The target is a stress responsive alpha/beta barrel protein from Burkholderiales, or possibly one domain of it. Its site spans a helical surface and the neighboring strands.

Target sequence: MFSHTVLLKFTRSDEDFFKQIRDYTERMRAECDGVKELHFVQNESSRSSGFTHGFITSFVDEAAHDRYQNVPVHIELKQYMMPHVSDLVVLDSTIS

Starting design, a helical minibinder of 92 residues: SEEEEREDREIDRLLRQLEVALERYGGDDPEMRRQFREIKRRRGQLRQYYRYVRFVIRRAVRRVRRSGARSPEEMRRIIRRALRLLLGLLYF

Backbone model:
Amino acid sequence: MFSHTVLLKFTRSDEDFFKQIRDYTERMRAECDGVKELHFVQNESSRSSGFTHGFITSFVDEAAHDRYQNVPVHIELKQYMMPHVSDLVVLDSTIS
Amino acid sequence: SEEEEREDREIDRLLRQLEVALERYGGDDPEMRRQFREIKRRRGQLRQYYRYVRFVIRRAVRRVRRSGARSPEEMRRIIRRALRLLLGLLYF
């Protein structure tokens, strides 16, 4: 299993923005092969360091994660979301 | 297309500016050099995010070039964050 976790800081905080990201997330779950988990979540921790949201994703293997990078709906999400991202950190791990 | 070629040339110019900033202000940090090499290797994917890539690099370069009492550590943090954002874009 390949785990891919992304923590995000945004320059937008309106609900329409987050709803659009959730709509993309639903489309990605339907269109991406090899995705076991894919969640866009609010960070509930008081120790968030300003990272208010995250993607919690897991794939059957690293090759599935590589294919995910090129799925059109994922590219659309990045084009929509990334202009409003001020910082991010990533934890990638193979879990076997 | 002519617009795509122009954007490719501007991305190359922006990456050269970021490389100079990394060399001047990044210190002897092998991780940041590795991150920059990886971004360069995948530069062909950056054009589809051209406006964001331009914003990230220009902001980082302007901030490290501004006069003031910025510490070397602060300069490194600015560059490291730019690298993090570009890698996040490519591997998100």

The target's helices contribute Q69, H74, I75, K78, Q79, M81 and M82 to the site. Its loop residues P83 and V85 lead into a strand carrying S86, D87 and L88, and other strands supply H4, V6, L8 and F55. The binder initially reaches these with loop residues Q48 and Y49, Y52 on helix 3, one face of helix 4 and the terminal F92. All structures and outcomes here are computed, not measured, with each effect inferred by comparing modelled interfaces. Every swap is in the binder, and each trial is compared with the working design, the best so far.

Trial 1 makes the swaps E2A, Y52V and F92M, and predicted binding rises sharply. The binder's F92 lies against target V6, F55, L77, K78 and M81. M92 gives up L77 but adds L8 and M82, and its backbone hydrogen bonds shift from target Q69 and H74 to Q69 and H4. A flexible methionine may fit this largely nonpolar pocket better than a rigid ring. V52 keeps the tyrosine's contacts with target M82 and P83 and adds Q79, while binder Y49 gains a hydrogen bond to target K78. Position 2 is off the interface. The credit cannot be divided, and all three swaps enter the working design.

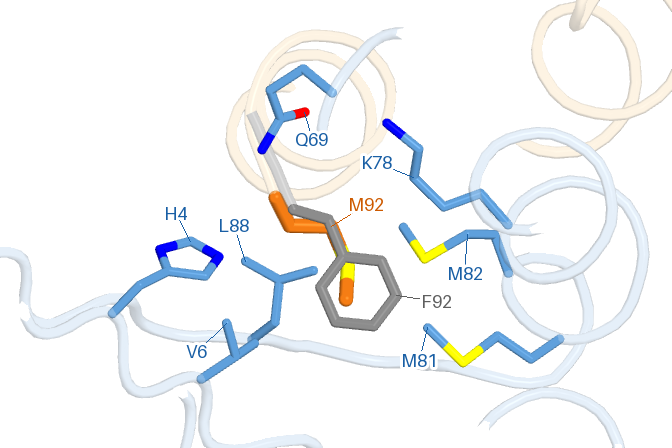
F92M beside target V6, Q69, M81 and M82, with the old side chain in gray, the new one in orange and target residues in blue. The close-ups each come from a single predicted structure, whose polar contacts are dashed; some don't hold up in repeat predictions, and the text doesn't count them.

Trial 2, with L85Y, L89I and M92Q, is worth a look because it severely impairs predicted binding. In the working design, binder L85 rests along the target from M82 to L88, L89 lies against target M82, and M92 fills the pocket. The variant cannot be placed reliably, so its contacts are unknown. Reshaping these nonpolar side chains together may remove too much of the fit.

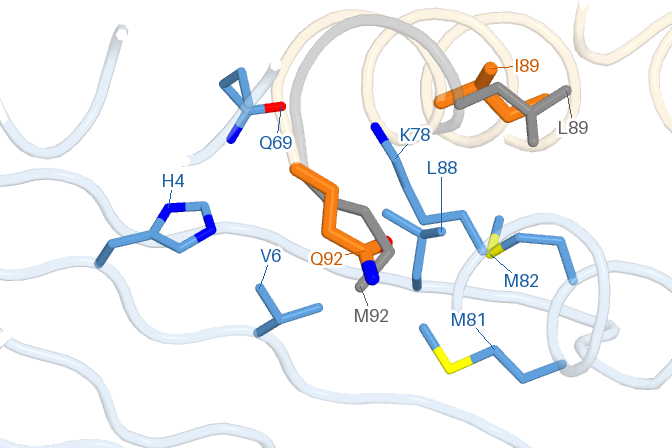
M92Q and L89I, with target V6, Q69, K78, M81 and M82.

After R59V, L85V and L89Y in trial 3, the binder is expected to bind far more loosely, again without a trustworthy placement. Binder R59 only grazes target P83, V85 and S86, so the leucines are the stronger suspects. Valine has less reach and suits a helix less well, while tyrosine brings a large ring to the space beside target M82.

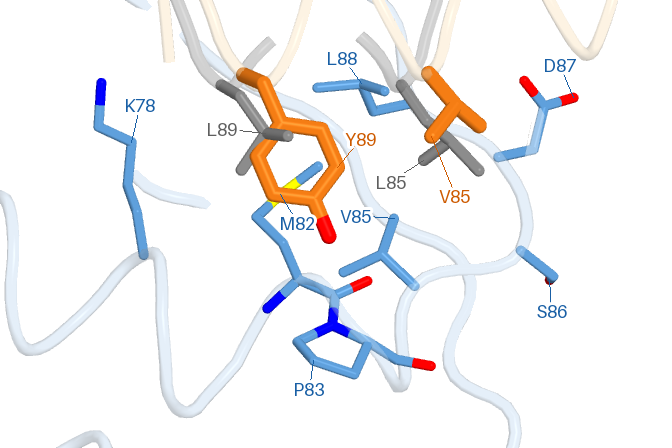
L85V and L89Y, with target K78, M82 and V85 through L88.

Trial 4 combines R81P, R84K, L89F and Y91H, and is predicted to give a much worse binder. P81 loses the arginine's salt bridge to target D87, and proline may distort helix 4. K84 preserves its own bridge to D87. F89 keeps the backbone hydrogen bond to target K78 and the contact with M82, but H91 loses the backbone bond to target Q69. Binder V52 and F55 also come away from target P83, suggesting a wider shift in the fit.

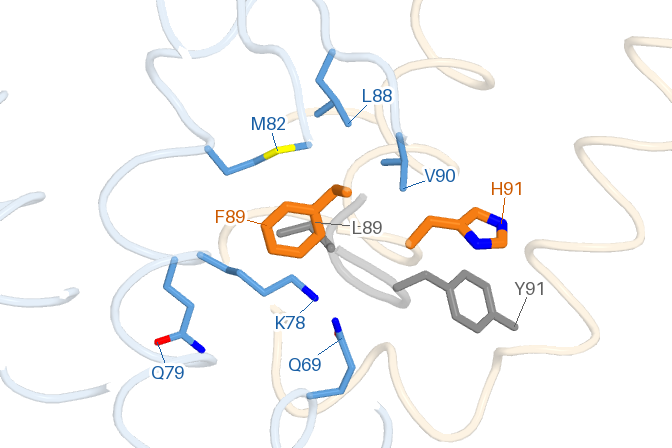
L89F and Y91H, with target Q69, K78, M82 and L88.

In trial 5, the expected effect of V52F, R84N and L90Y on affinity is detrimental. F52 still meets target M82 and P83 but loses Q79, and binder F55 slips off P83, perhaps displaced by the ring. N84 trades the salt bridge with target D87 for hydrogen bonds to D87 and the backbone of L88, which may not replace the charge attraction. Position 90 stays peripheral.

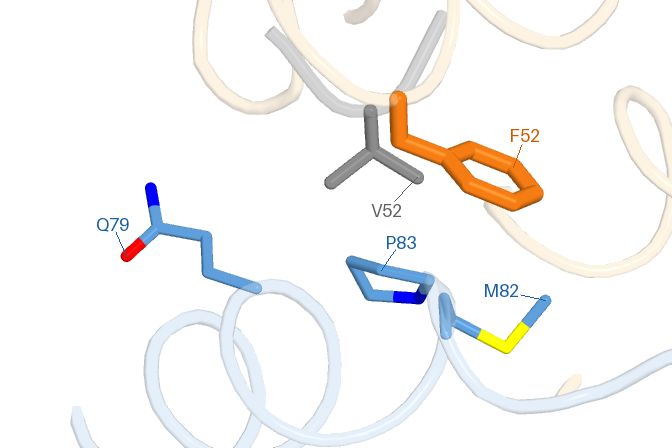
V52F, with target Q79, M82 and P83.

Trial 6 brings F36L, G88A and M92L, which seem to hurt binding in the model. L92 keeps its backbone bonds and still meets target V6 and K78, but loses L8, F55, M81 and M82. The shorter, branched leucine apparently cannot reach as far into the pocket. Binder A88 gains contact with target L88, while binder L85 loses target S86 and D87. Position 36 has no lasting contact.

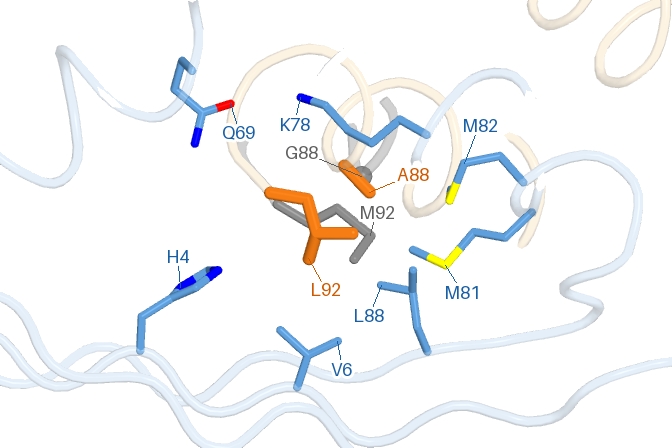
M92L and G88A, with target V6, K78, M81, M82 and L88.

Given R81K, L85K and L89F in trial 7, predicted binding drops steeply, and no dependable complex emerges. Lysine at 81 retains a positive charge for target D87. At 85, however, it puts a charge where leucine is pressed against target M82 and the strand. That could be costly, though the bulkier F89 may share the blame.

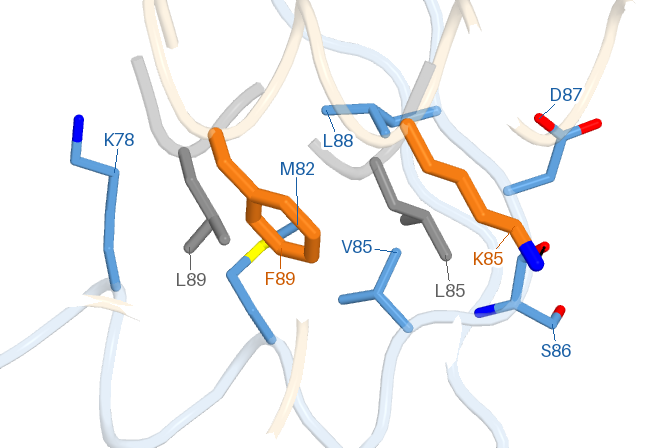
L85K and L89F, with target K78, M82, D87 and L88.

Trial 8, with A21L, Q48P, Y49F and G88A, is worth a look because it hardly moves predicted binding. P48 loses target I75 but keeps the backbone bond to Q79. F49 loses the hydrogen bond to target K78 yet still lies across I75, K78 and Q79, suggesting that the ring matters more than the hydroxyl. A88 again meets target L88 as binder L85 leaves S86 and D87. Position 21 is off the interface. New hydrogen bonds, from binder R59 to target V85 and binder Y91 to target H65, may offset the losses. The working design stands.

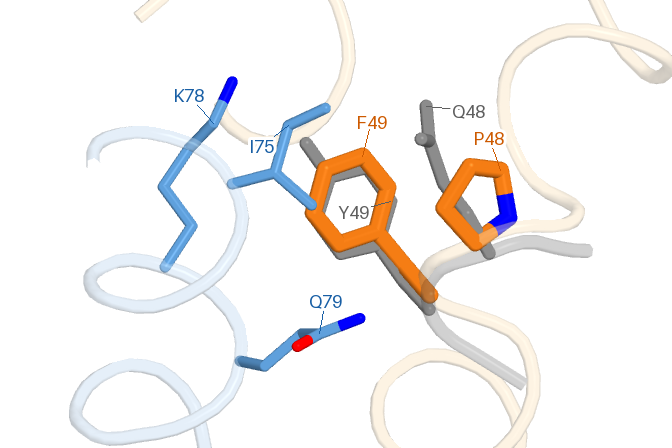
Y49F and Q48P, with target I75, K78 and Q79.

After F55V, R81F, L85Q and Y91F in trial 9, the binder is predicted to bind more loosely. V55 no longer reaches target P83. F81 lies against target V85 and S86 but cannot form the salt bridge to D87. Q85 replaces the leucine's broad contact with hydrogen bonds to the backbone of target M82 and V85, and F91 loses the backbone bond to target Q69. The new polar contacts apparently do not repay these losses.

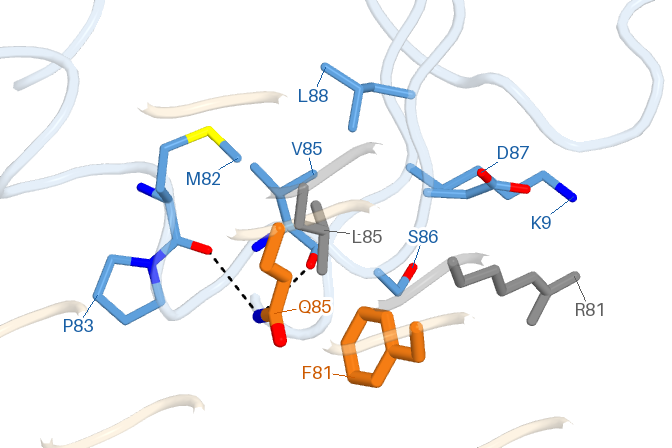
L85Q and R81F, with target M82, V85, S86 and D87.

Trial 10 carries R16E, V20A, K40R and M92Q, and is modelled as a worse binder. Only position 92 touches the target, making it the likeliest cause. Glutamine has roughly methionine's length and forms backbone bonds to target Q69 and H74, yet only V6 remains of the side-chain contacts. The pocket seems to need nonpolar character as well as reach.

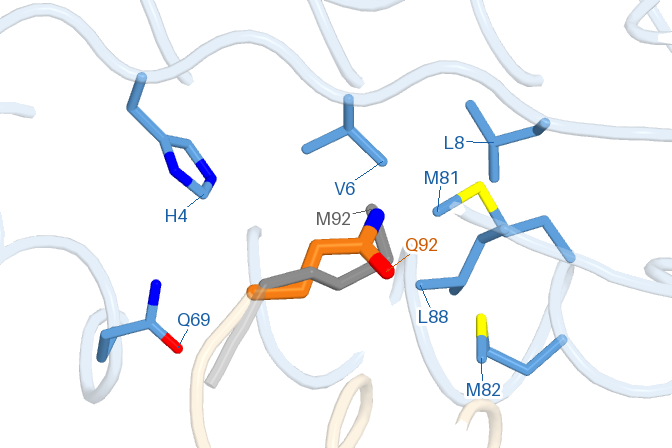
M92Q, with target V6, L8, Q69, M81 and M82.

In trial 11, the computed effect of V52T, R59Y and R84I on affinity is unfavorable. T52 is about valine's size, but it forms a hydrogen bond to target Q79 and leaves the nonpolar M82 and P83. I84 touches target D87 and L88 without the arginine's charge pairing, and Y59 has no lasting contact. Binder Q48 also loses its backbone bond to target Q79. Either the polarity at 52 or the missing charge at 84 could explain the decline.

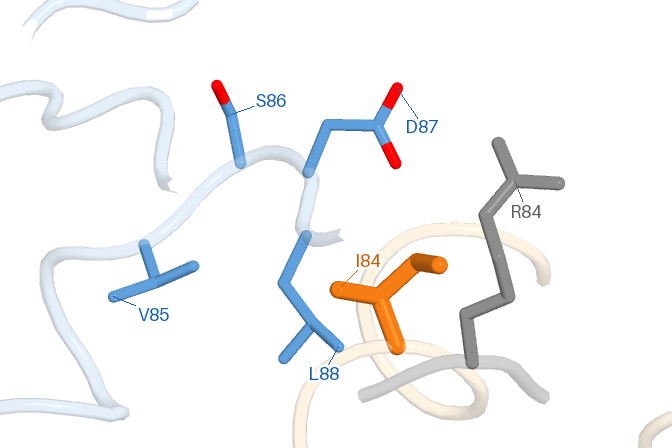
R84I, with target V85, S86, D87 and L88.

Trial 12 brings R16D, Q17R, F55L and S67A, which seem to help binding in the model. Binder L55 meets target P83 just as the phenylalanine does, the other swaps are off the interface, and binder L85 loses target M82. The contacts do not explain the gain. Leucine may sit more comfortably against the proline, or the other swaps may steady the binder's helices. All four are carried into the working design.

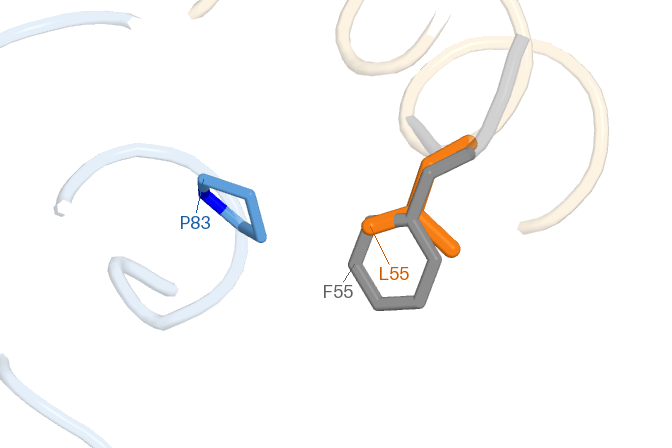
F55L, with target P83.

Given Y49W, R81M, L89R and L90I in trial 13, predicted binding falls sharply, and the model finds no convincing placement. Tryptophan enlarges the ring that lies over target I75, K78 and Q79, and methionine removes a positive charge near target D87. Arginine at 89 would put a charge beside nonpolar target M82 and positive K78, a plausible mismatch. Position 90 is only marginally in contact.

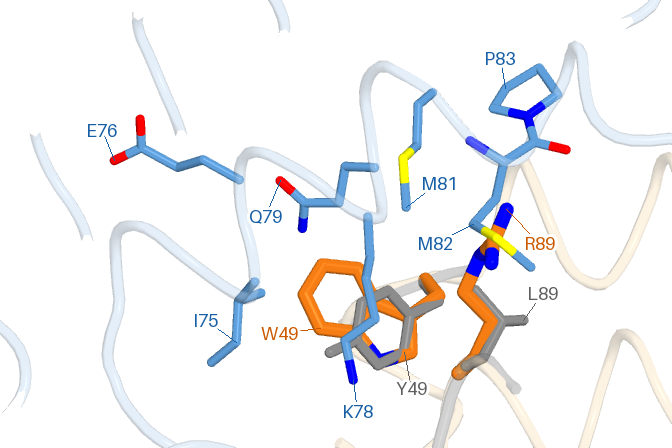
Y49W and L89R, with the variant laid onto the earlier design's pose beside target I75, K78, Q79 and M82.

Trial 14, with L55V, I79V, Y91T and M92L, merits a look because it weakens predicted binding. As in trial 6, L92 holds target V6 and K78 but misses L8, F55 and M81. Binder V55 only brushes target P83, so both positions appear to lose reach. T91 preserves the backbone bond to target Q69, which therefore needs no ring, and binder position 79 is off the interface.

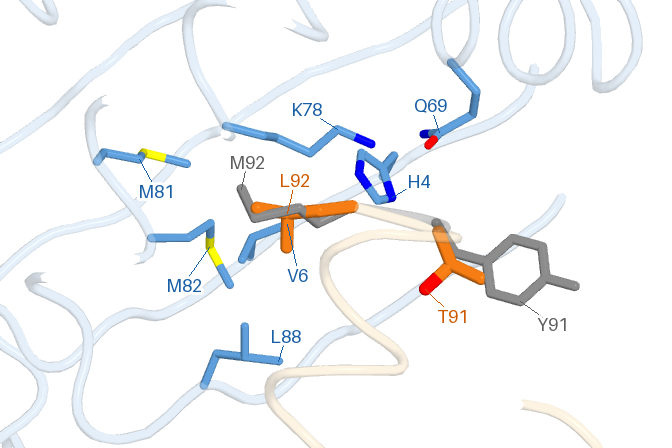
M92L and Y91T, with target V6, Q69, K78 and M81.

After L55F, R81K, G88A and L89I in trial 15, the binder is expected to bind much more loosely. Binder F55 still meets target P83, K81 still meets D87, and I89 keeps its contacts with K78 and M82. A88 gains target L88, while binder L85 loses target S86 and D87 and M92 loses target L8. These changes explain the size of the drop poorly. G88A is part of a level result in trial 8, so suspicion falls more on the others, including isoleucine's branching near the helix backbone.

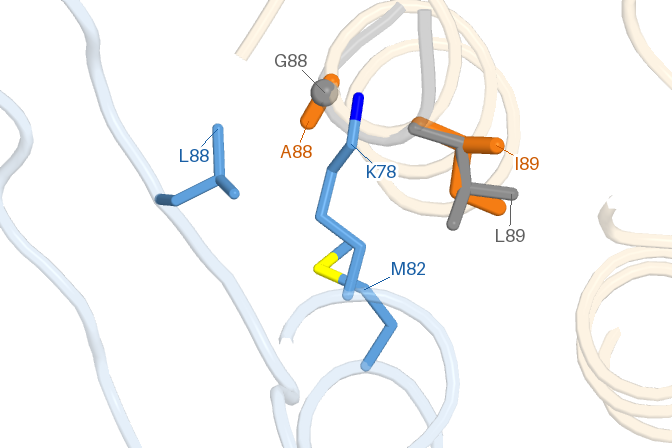
L89I and G88A, with target K78, M82 and L88.

Trial 16 makes V20R, E38A and Q48P, a change predicted to be neutral for binding. Positions 20 and 38 lie away from the target. P48 again gives up target I75 while keeping the backbone bond to Q79, so the glutamine side chain appears dispensable. The swaps are not carried forward.

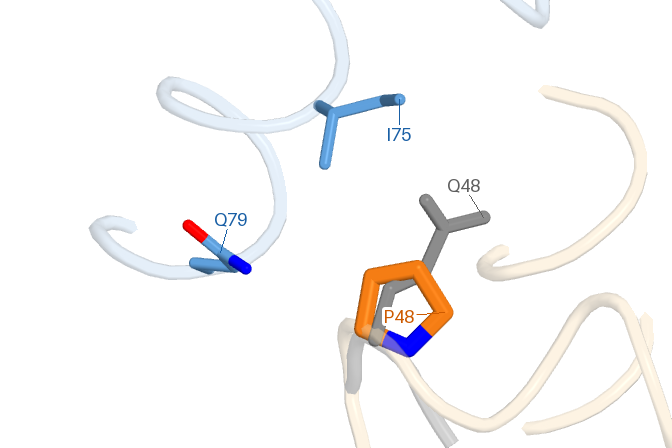
Q48P, with target I75 and Q79.

In trial 17, the expected effect of V52Y, G88Q and L89Q on affinity is strongly detrimental. Y52 keeps target M82 but loses P83. Q88 meets target L88, and binder L85 loses target V85 and S86, as though the added bulk lifts helix 4. Q89 keeps the leucine's contacts but sets a polar amide against target M82. Binder Y49 also loses its hydrogen bond to target K78.

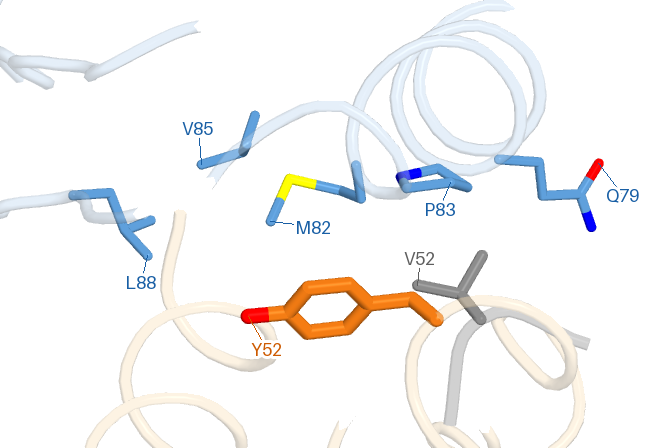
V52Y, with target Q79, M82 and P83.

The best design comes from trial 12 and carries E2A, R16D, Q17R, Y52V, F55L, S67A and F92M. It is predicted to bind far better than the starting design, with a confidently modelled interface.

Final sequence: SAEEEREDREIDRLLDRLEVALERYGGDDPEMRRQFREIKRRRGQLRQYYRVVRLVIRRAVRRVRRAGARSPEEMRRIIRRALRLLLGLLYM

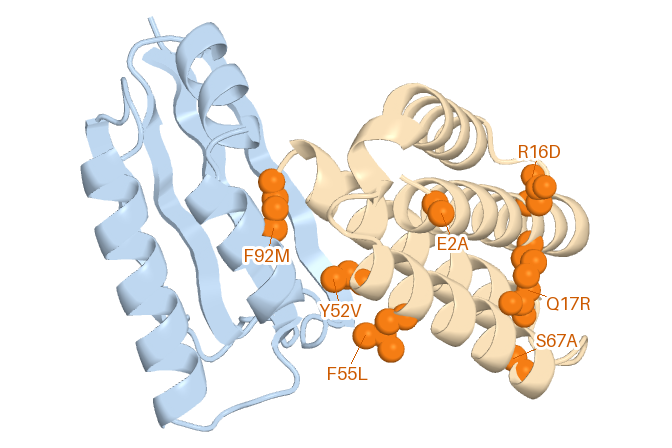
The final complex, with the target in pale blue, the binder in pale orange and side chains that differ from the start as orange spheres.

The predictions favor a nonpolar core with polar contacts around it. Binder position 92 does best with a long, flexible methionine reaching target V6, L8, F55 and M81, while leucine and glutamine engage less of that pocket. Leucine is favored at 85, along the target's V85 to L88 stretch, and at 89, against target M82. Every trial that changes L89 fares far worse, although none changes it alone. Over target M82 and P83, the favored pairing is a small nonpolar valine at 52 with leucine at 55, long enough to reach the proline.

Around this core, the models favor a tyrosine or phenylalanine ring at 49 over target I75, K78 and Q79, and arginines at 81 and 84 near target D87. Backbone hydrogen bonds join binder 48 to target Q79, 89 to K78, and 91 and 92 to Q69. Position 48 tolerates proline, and 88 is best kept small, since larger residues there accompany lost contacts at binder L85. The predictions argue against polar or charged side chains at 52, 85, 89 and 92, rings at 52, 85 and 89, and proline within helix 4, though each of these lessons rests on swaps made in combination.